The surface this binder covers belongs to a GrpB family protein from the Patescibacteria group. It combines helices bearing aromatic and aliphatic side chains, an aromatic patch on nearby strands, and loops rich in charge. Every pose and every verdict on binding here is computed, and none is measured.

The target sequence: MTAEMKKYVFRKYNPAYPAFFMSEKEKLTGILNPAARIEHVGSTAVPGLGGKGIIDIVVGASNFKTAKNKLEEAGYEFCEEASYPERLFFWRDYTRKGGTRRIHIHLVKFPGRGWKEMVGFRDYLLKHPELIKEYAAIKKEAVKFAGGDGGKYKKFKKGFIEKTIIKF

The starting binder, with three helices: MSEEEERKFRQLIILDDYDSEAINLLFEVKRAGPEEIESILERVKEFFIKAAKYKEETGSDSESHDGILRLLAFLIEELKKRMK

The binder's first helix makes most of the contacts. Its Phe9 and Ile13 rest on target Phe121, its Asp17 and Asp19 pair with target Lys157 and Arg87, and its Phe27 lies on the strands. Each new design is compared with the best so far, the working design, and every substitution is in the binder.

We begin with Arg10Ile, Ile13Val, Asp17Gln and Glu28His, and predicted affinity falls sharply. No reliable pose emerges, so we can reason only from the old contacts. Valine offers target Phe121 less surface than isoleucine, and neutral glutamine cannot keep the salt bridge to target Lys157. Either could matter.

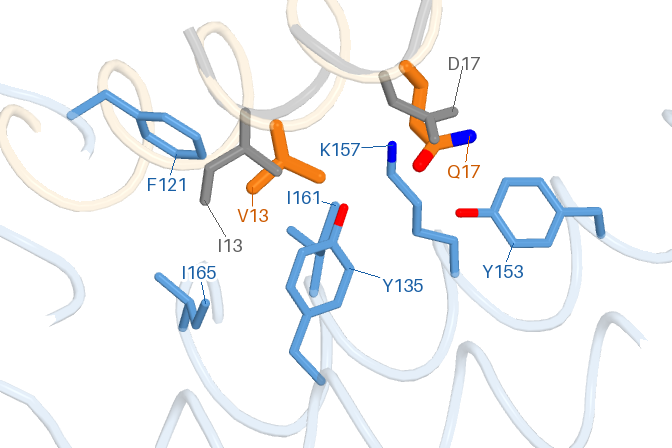
Asp17Gln and Ile13Val overlaid on the earlier pose near target Phe121 and Lys157, with old side chains gray, new ones orange and target residues blue. Dashes in these pictures mark polar contacts in a single prediction; the discussion ignores those that don't recur across predictions.

Lys8Leu, Glu21Lys, Phe27Tyr and Glu28Leu together rank far worse, again without a trustworthy pose. Binder Phe27 sits against target Phe89, Trp91 and Arg102, where an added hydroxyl may fit poorly. Glu28Leu removes a likely repulsion from target Glu4, but any benefit is hidden.

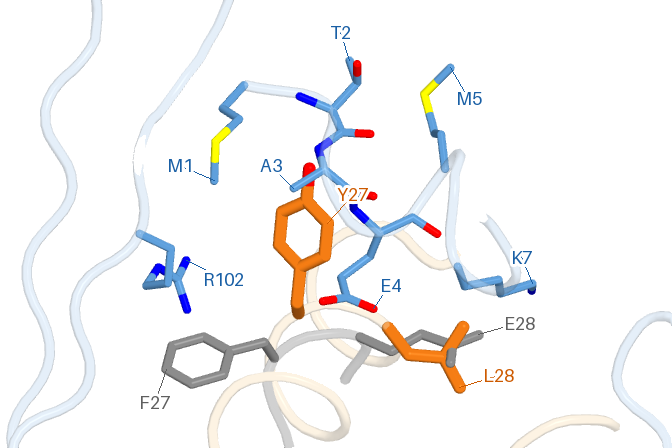
Phe27Tyr and Glu28Leu overlaid on the earlier pose, near target Glu4, Lys7 and Arg102.

With Arg10Gln, Arg31Gln, Asp61Gln and Glu63Met, the binder is predicted to bind much more weakly. Gln10 only grazes target Phe168, which the arginine lay against. Gln61 and Met63 reach target Arg113, but the pose shifts: binder Asp17 loses its salt bridge, and binder Phe27 leaves target Phe89 and Arg102. Those losses plausibly outweigh the gains.

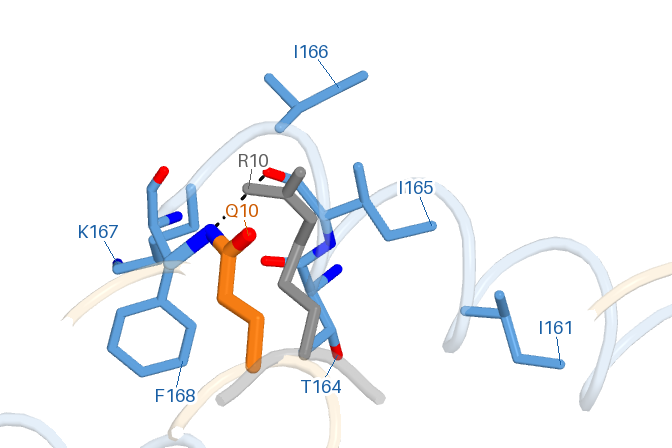
Arg10Gln, with target Thr164, Lys167 and Phe168.

The design carrying Arg10Lys, Asp16Glu, Phe27Leu and Arg70Trp underperforms badly in silico. Lysine and glutamate preserve the charges that lay beside target Phe168 and Phe121, whereas leucine removes the flat ring from the strand patch. That makes Phe27Leu a suspect, though no dependable pose is available to check.

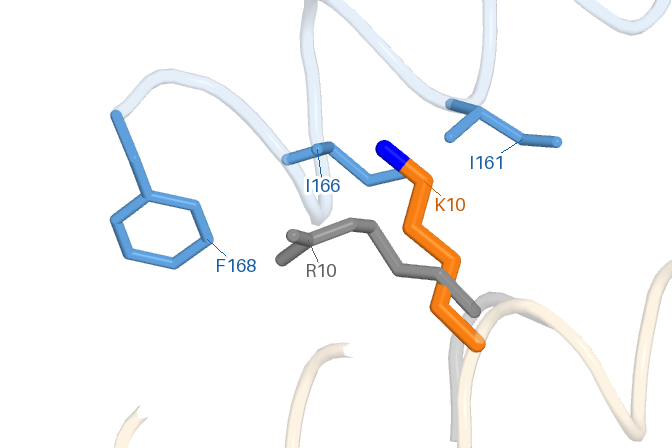
Arg10Lys overlaid on the earlier pose, near target Ile166 and Phe168.

Next come Asp17Thr, Glu28Tyr and Phe74His, and predicted binding is greatly reduced. The binder adopts a different pose, in which none of the new residues holds a steady contact. Gone are the salt bridge from binder Asp17 to target Lys157 and the packing of binder Phe74 on target Glu81. The bridge may help fix the first helix in place.

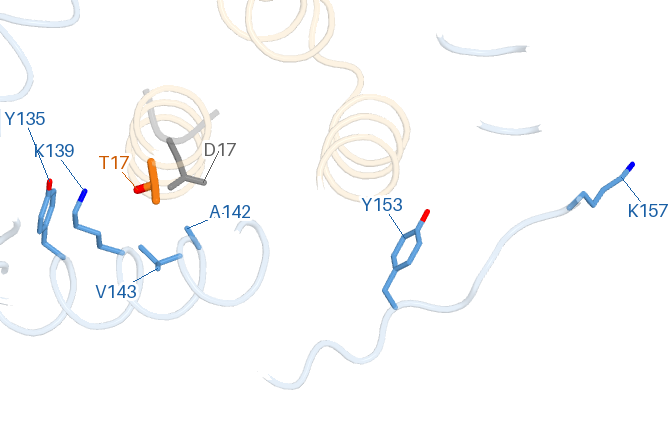
Asp17Thr, with target Tyr135, Tyr153 and Lys157.

Phe9Met, Phe47Leu and Ser60Asp yield a design that ranks better, and it becomes the working design. In the first helix, Met9 keeps the phenylalanine's contact with target Tyr124 but gives up target Phe121, and the pose shifts. Flexible methionine may let the helix settle more comfortably. Positions 47 and 60 make no steady contact before or after, so the contacts leave the gain largely unexplained.

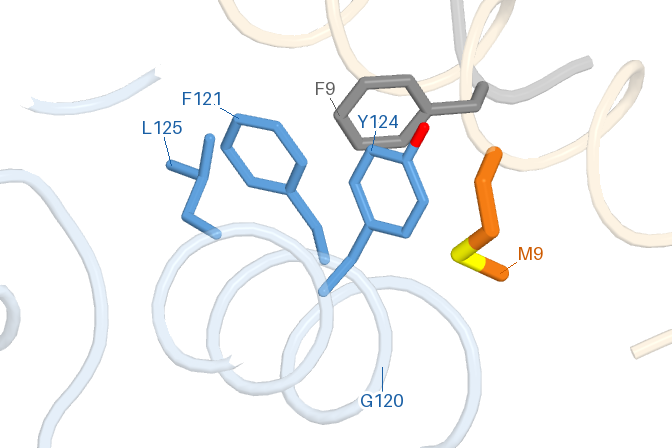
Phe9Met, with target Gly120, Phe121, Tyr124 and Leu125.

Adding Glu28Gln, Arg43Gln, Lys50Ile and Tyr54Phe, we see predicted affinity rise, and all four are carried forward. On the binder's second helix, Arg43 sat near target Lys7, positive against positive. Neutral Gln43 instead lies on target Gly150 and Gly151 and hydrogen-bonds to Lys154. As the pose adjusts, binder Arg10 gains a hydrogen bond to target Tyr124, and binder Ile13 reaches target Leu125. Less repulsion is a reasonable explanation, especially as binder Lys50 had brushed target Lys154, but no substitution is tested alone.

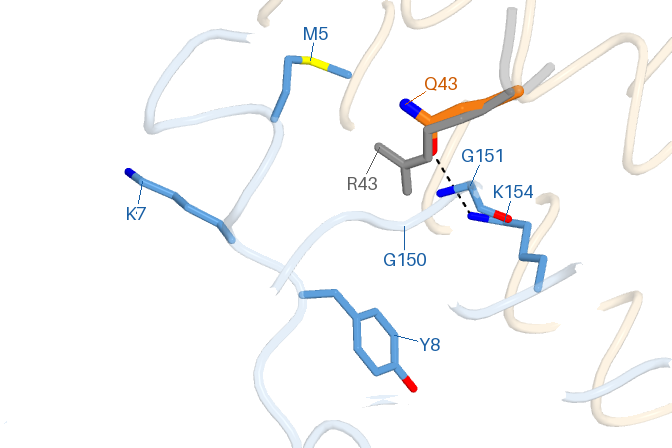
Arg43Gln, with target Lys7, Gly150, Gly151 and Lys154.

Ile14Ser, Asp19Glu and Gln43Lys give a binder predicted to bind more weakly. Glu19 retains the salt bridge to target Arg87. Ser14 makes a backbone hydrogen bond with target Lys157 but gives up the nonpolar packing on Ile161 and Ile165. Lys43 trades the glutamine's contacts for a bond to the backbone of target Ala146, and in the shifted pose binder Arg10 leaves target Tyr124. Lost packing and restored positive charge could both contribute.

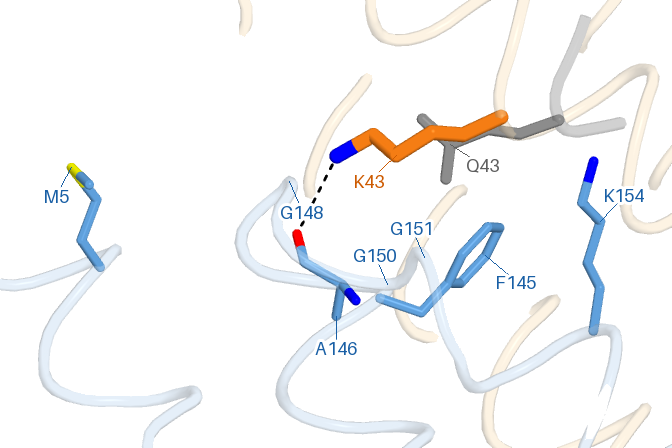
Gln43Lys, with target Ala146, Gly150, Gly151 and Lys154.

For Arg10Phe, Tyr18Gln, Leu25Gln and Ser39Thr, predicted affinity drops steeply, and the binder cannot be placed with confidence. Phenylalanine cannot supply the arginine's hydrogen bond to target Tyr124, and Gln25 replaces a leucine that rested against target Lys154. The other two positions had no steady contact.

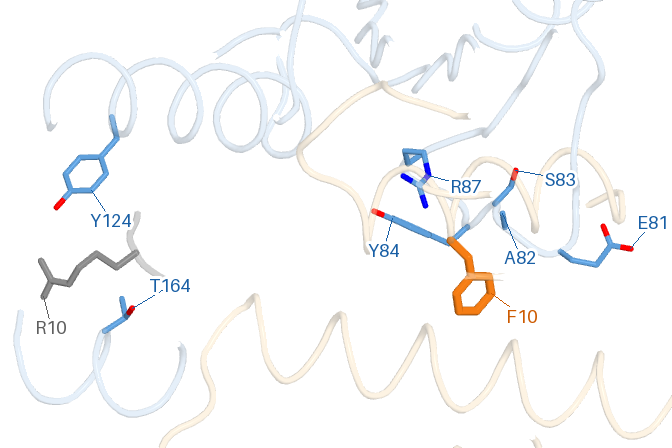
Arg10Phe overlaid on the earlier pose, with target residues including Tyr124 and Thr164.

The combination of Ile14Met, Ile23Ala, Leu26Phe and Leu47Asn ranks far worse, with no credible pose. It alters the first helix where Ile14 meets target Ile161 and Ile165, Ile23 meets target Phe89, and Leu26 meets target Glu81. These sites may be sensitive to side-chain size and shape.

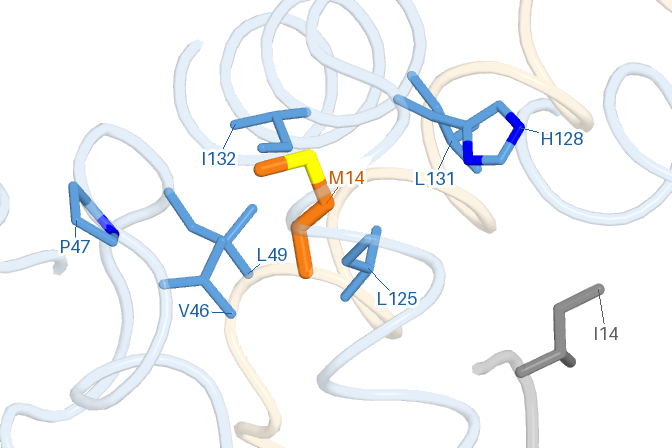
Ile14Met overlaid on the earlier pose, with target residues including Leu125, Leu131 and Ile132.

When Ile13Leu, Tyr18Ser, Phe27Leu and Glu63Asp go in, predicted binding is severely reduced and the pose is uncertain. Binder Ile13 nestles among target Phe121, Tyr124, Leu125 and Tyr135, where even leucine's different branching might be awkward. But the ring at binder position 27 is also lost, so we cannot assign the cause.

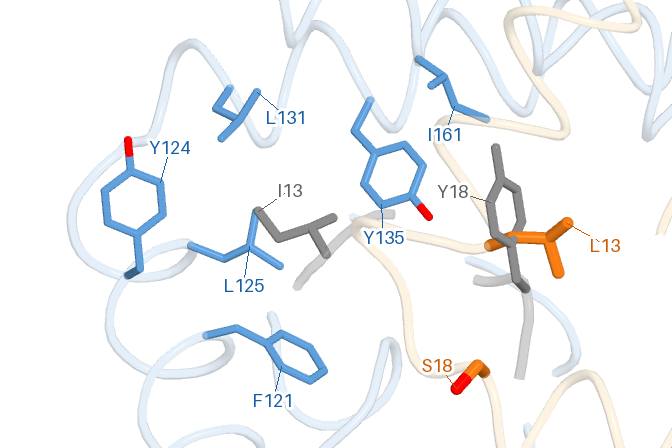
Ile13Leu and Tyr18Ser overlaid on the earlier pose, with target Phe121, Tyr124, Leu125 and Tyr135.

Asp17Ser, Asn24Gln, Ile40Tyr and Arg70Met lead to much weaker predicted binding, and no pose is convincing. Binder Asp17 both hydrogen-bonds to target Tyr135 and pairs with target Lys157, and a short, neutral serine is unlikely to do both jobs. Larger side chains at positions 24 and 40 could also crowd target Lys52 and Met5.

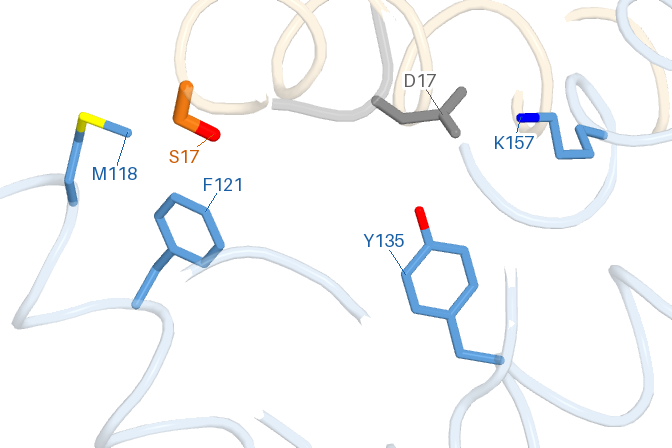
Asp17Ser overlaid on the earlier pose, near target Tyr135 and Lys157.

Now Glu21Asp, Ser64Phe, Leu71Asn and Glu78Lys: this design outperforms the working design in silico and takes its place. Asp21 keeps the glutamate's salt bridges to target Lys52 and Lys157. On the binder's third helix, Asn71 adds a hydrogen bond to the backbone of target Ser83, and Lys78 forms a new salt bridge with target Glu81, while Phe64 barely engages. Binder Arg10, Ile13 and Ile14 also gain contacts along the target helix bearing Ile165, although binder Gln43 loses its hydrogen bond and binder Phe74 its packing. A better polar match to the acidic loop may account for part of the gain.

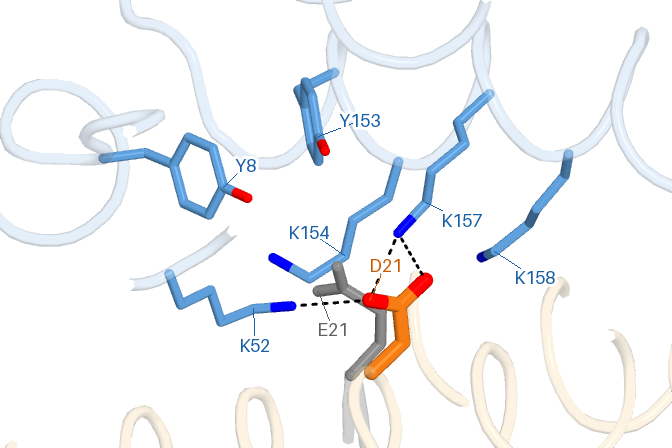
Glu21Asp, with target Lys52, Lys154 and Lys157.

With Ile23Pro, Phe27Leu and Phe64Ile, predicted affinity falls a long way. Ile64 gains packing on target Gly114, Glu117 and Met118, but Leu27 leaves target Phe89 and Trp91 for Thr2. Pro23 still touches target Phe89, though proline lacks the backbone NH that a helix relies on. The pose shifts, and binder Met1 and Glu6 lose target Tyr124. A local gain apparently cannot pay for a displaced first helix.

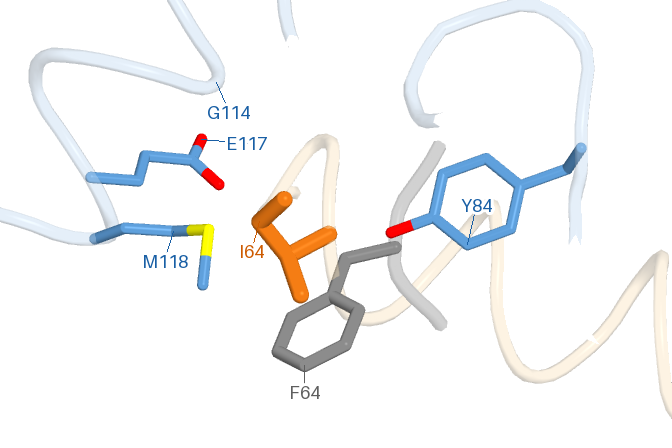
Phe64Ile, with target Tyr84, Gly114, Glu117 and Met118.

Phe27Val, Leu47Val, Phe54Leu and Ser62Asp strongly underperform in silico, leaving no reliable pose. Three nonpolar side chains shrink: binder Phe27 on target Phe89 and Trp91, binder Leu47 on target Lys158, and binder Phe54 on target Glu162 and Ile166. Lost packing is the likely cost.

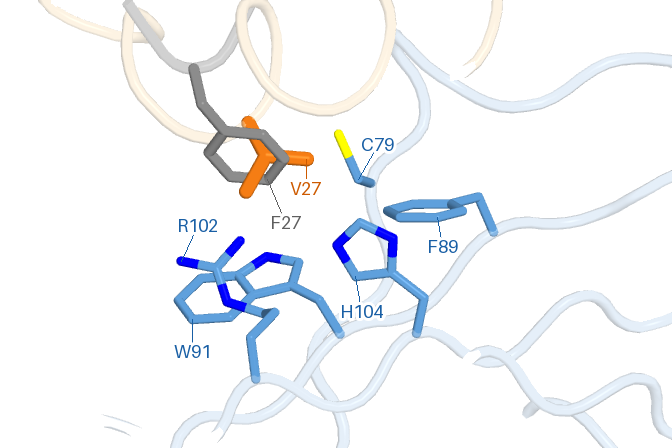
Phe27Val, with target Phe89, Trp91 and Arg102.

After Arg10Lys, Glu36Gln, Glu57Asp and Asp61Asn, predicted binding is essentially unchanged, so the working design stays. Lys10 still lies against target Tyr124, Ile165 and Phe168, and bonds to the backbone of Phe168 in place of the arginine's hydrogen bonds. Asn61 loses a salt bridge to target Arg113, while Asp57 escapes the like charge of target Glu162; these effects may cancel. Lysine is thus tolerated at position 10 here, suggesting that its companions mattered when it appeared before.

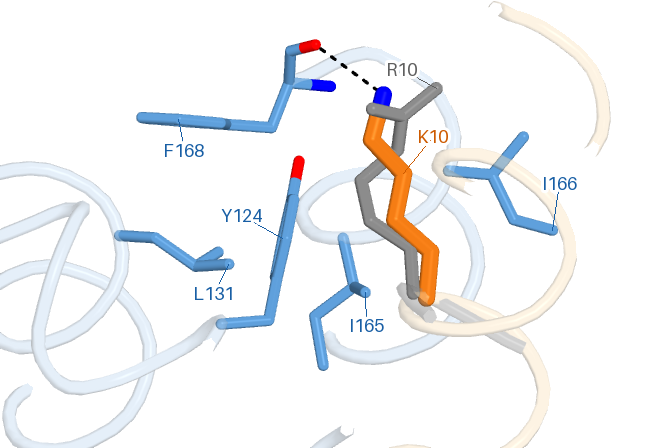
Arg10Lys, with target Tyr124, Ile165 and Phe168.

The best design overall therefore carries Phe9Met, Glu21Asp, Glu28Gln, Arg43Gln, Phe47Leu, Lys50Ile, Tyr54Phe, Ser60Asp, Ser64Phe, Leu71Asn and Glu78Lys. It ranks far better than the start, and its interface is predicted with confidence.

Its sequence: MSEEEERKMRQLIILDDYDSDAINLLFQVKRAGPEEIESILEQVKELFIIAAKFKEETGDDSEFHDGILRNLAFLIEKLKKRMK

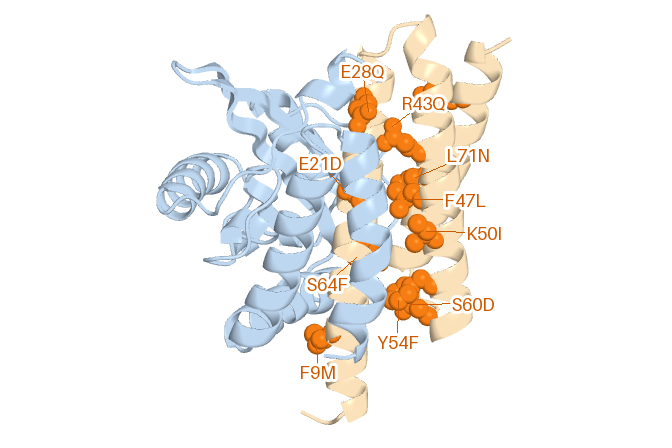
The final complex, with the target pale blue, the binder pale orange and side chains that differ from the start as orange spheres.

So what does this target want? Because the substitutions always come in groups, each preference is an inference. The predictions favor an unbroken first helix that presents nonpolar Met9, Ile13 and Ile14 to the target surface around Phe121, Tyr124 and Ile165, with a long, basic side chain at binder position 10. They favor Ile23 and Phe27 on the binder against target Phe89 and Trp91; every design replacing Phe27 ranks far worse.

Around that core, the predictions favor complementary charge: binder Asp17 for target Lys157 and Tyr135, acids at binder positions 19 and 21 for target Arg87 and Lys52, and binder Lys78 for target Glu81. Neutral Gln43 and nonpolar Leu47, Ile50 and Phe54 suit the binder's second helix, and Asn71 on its third offers a hydrogen bond to the target backbone. What they disfavor is neutralizing binder Asp17, trimming the nonpolar anchors, putting proline in the first helix, or pointing positive charge at the target's lysines.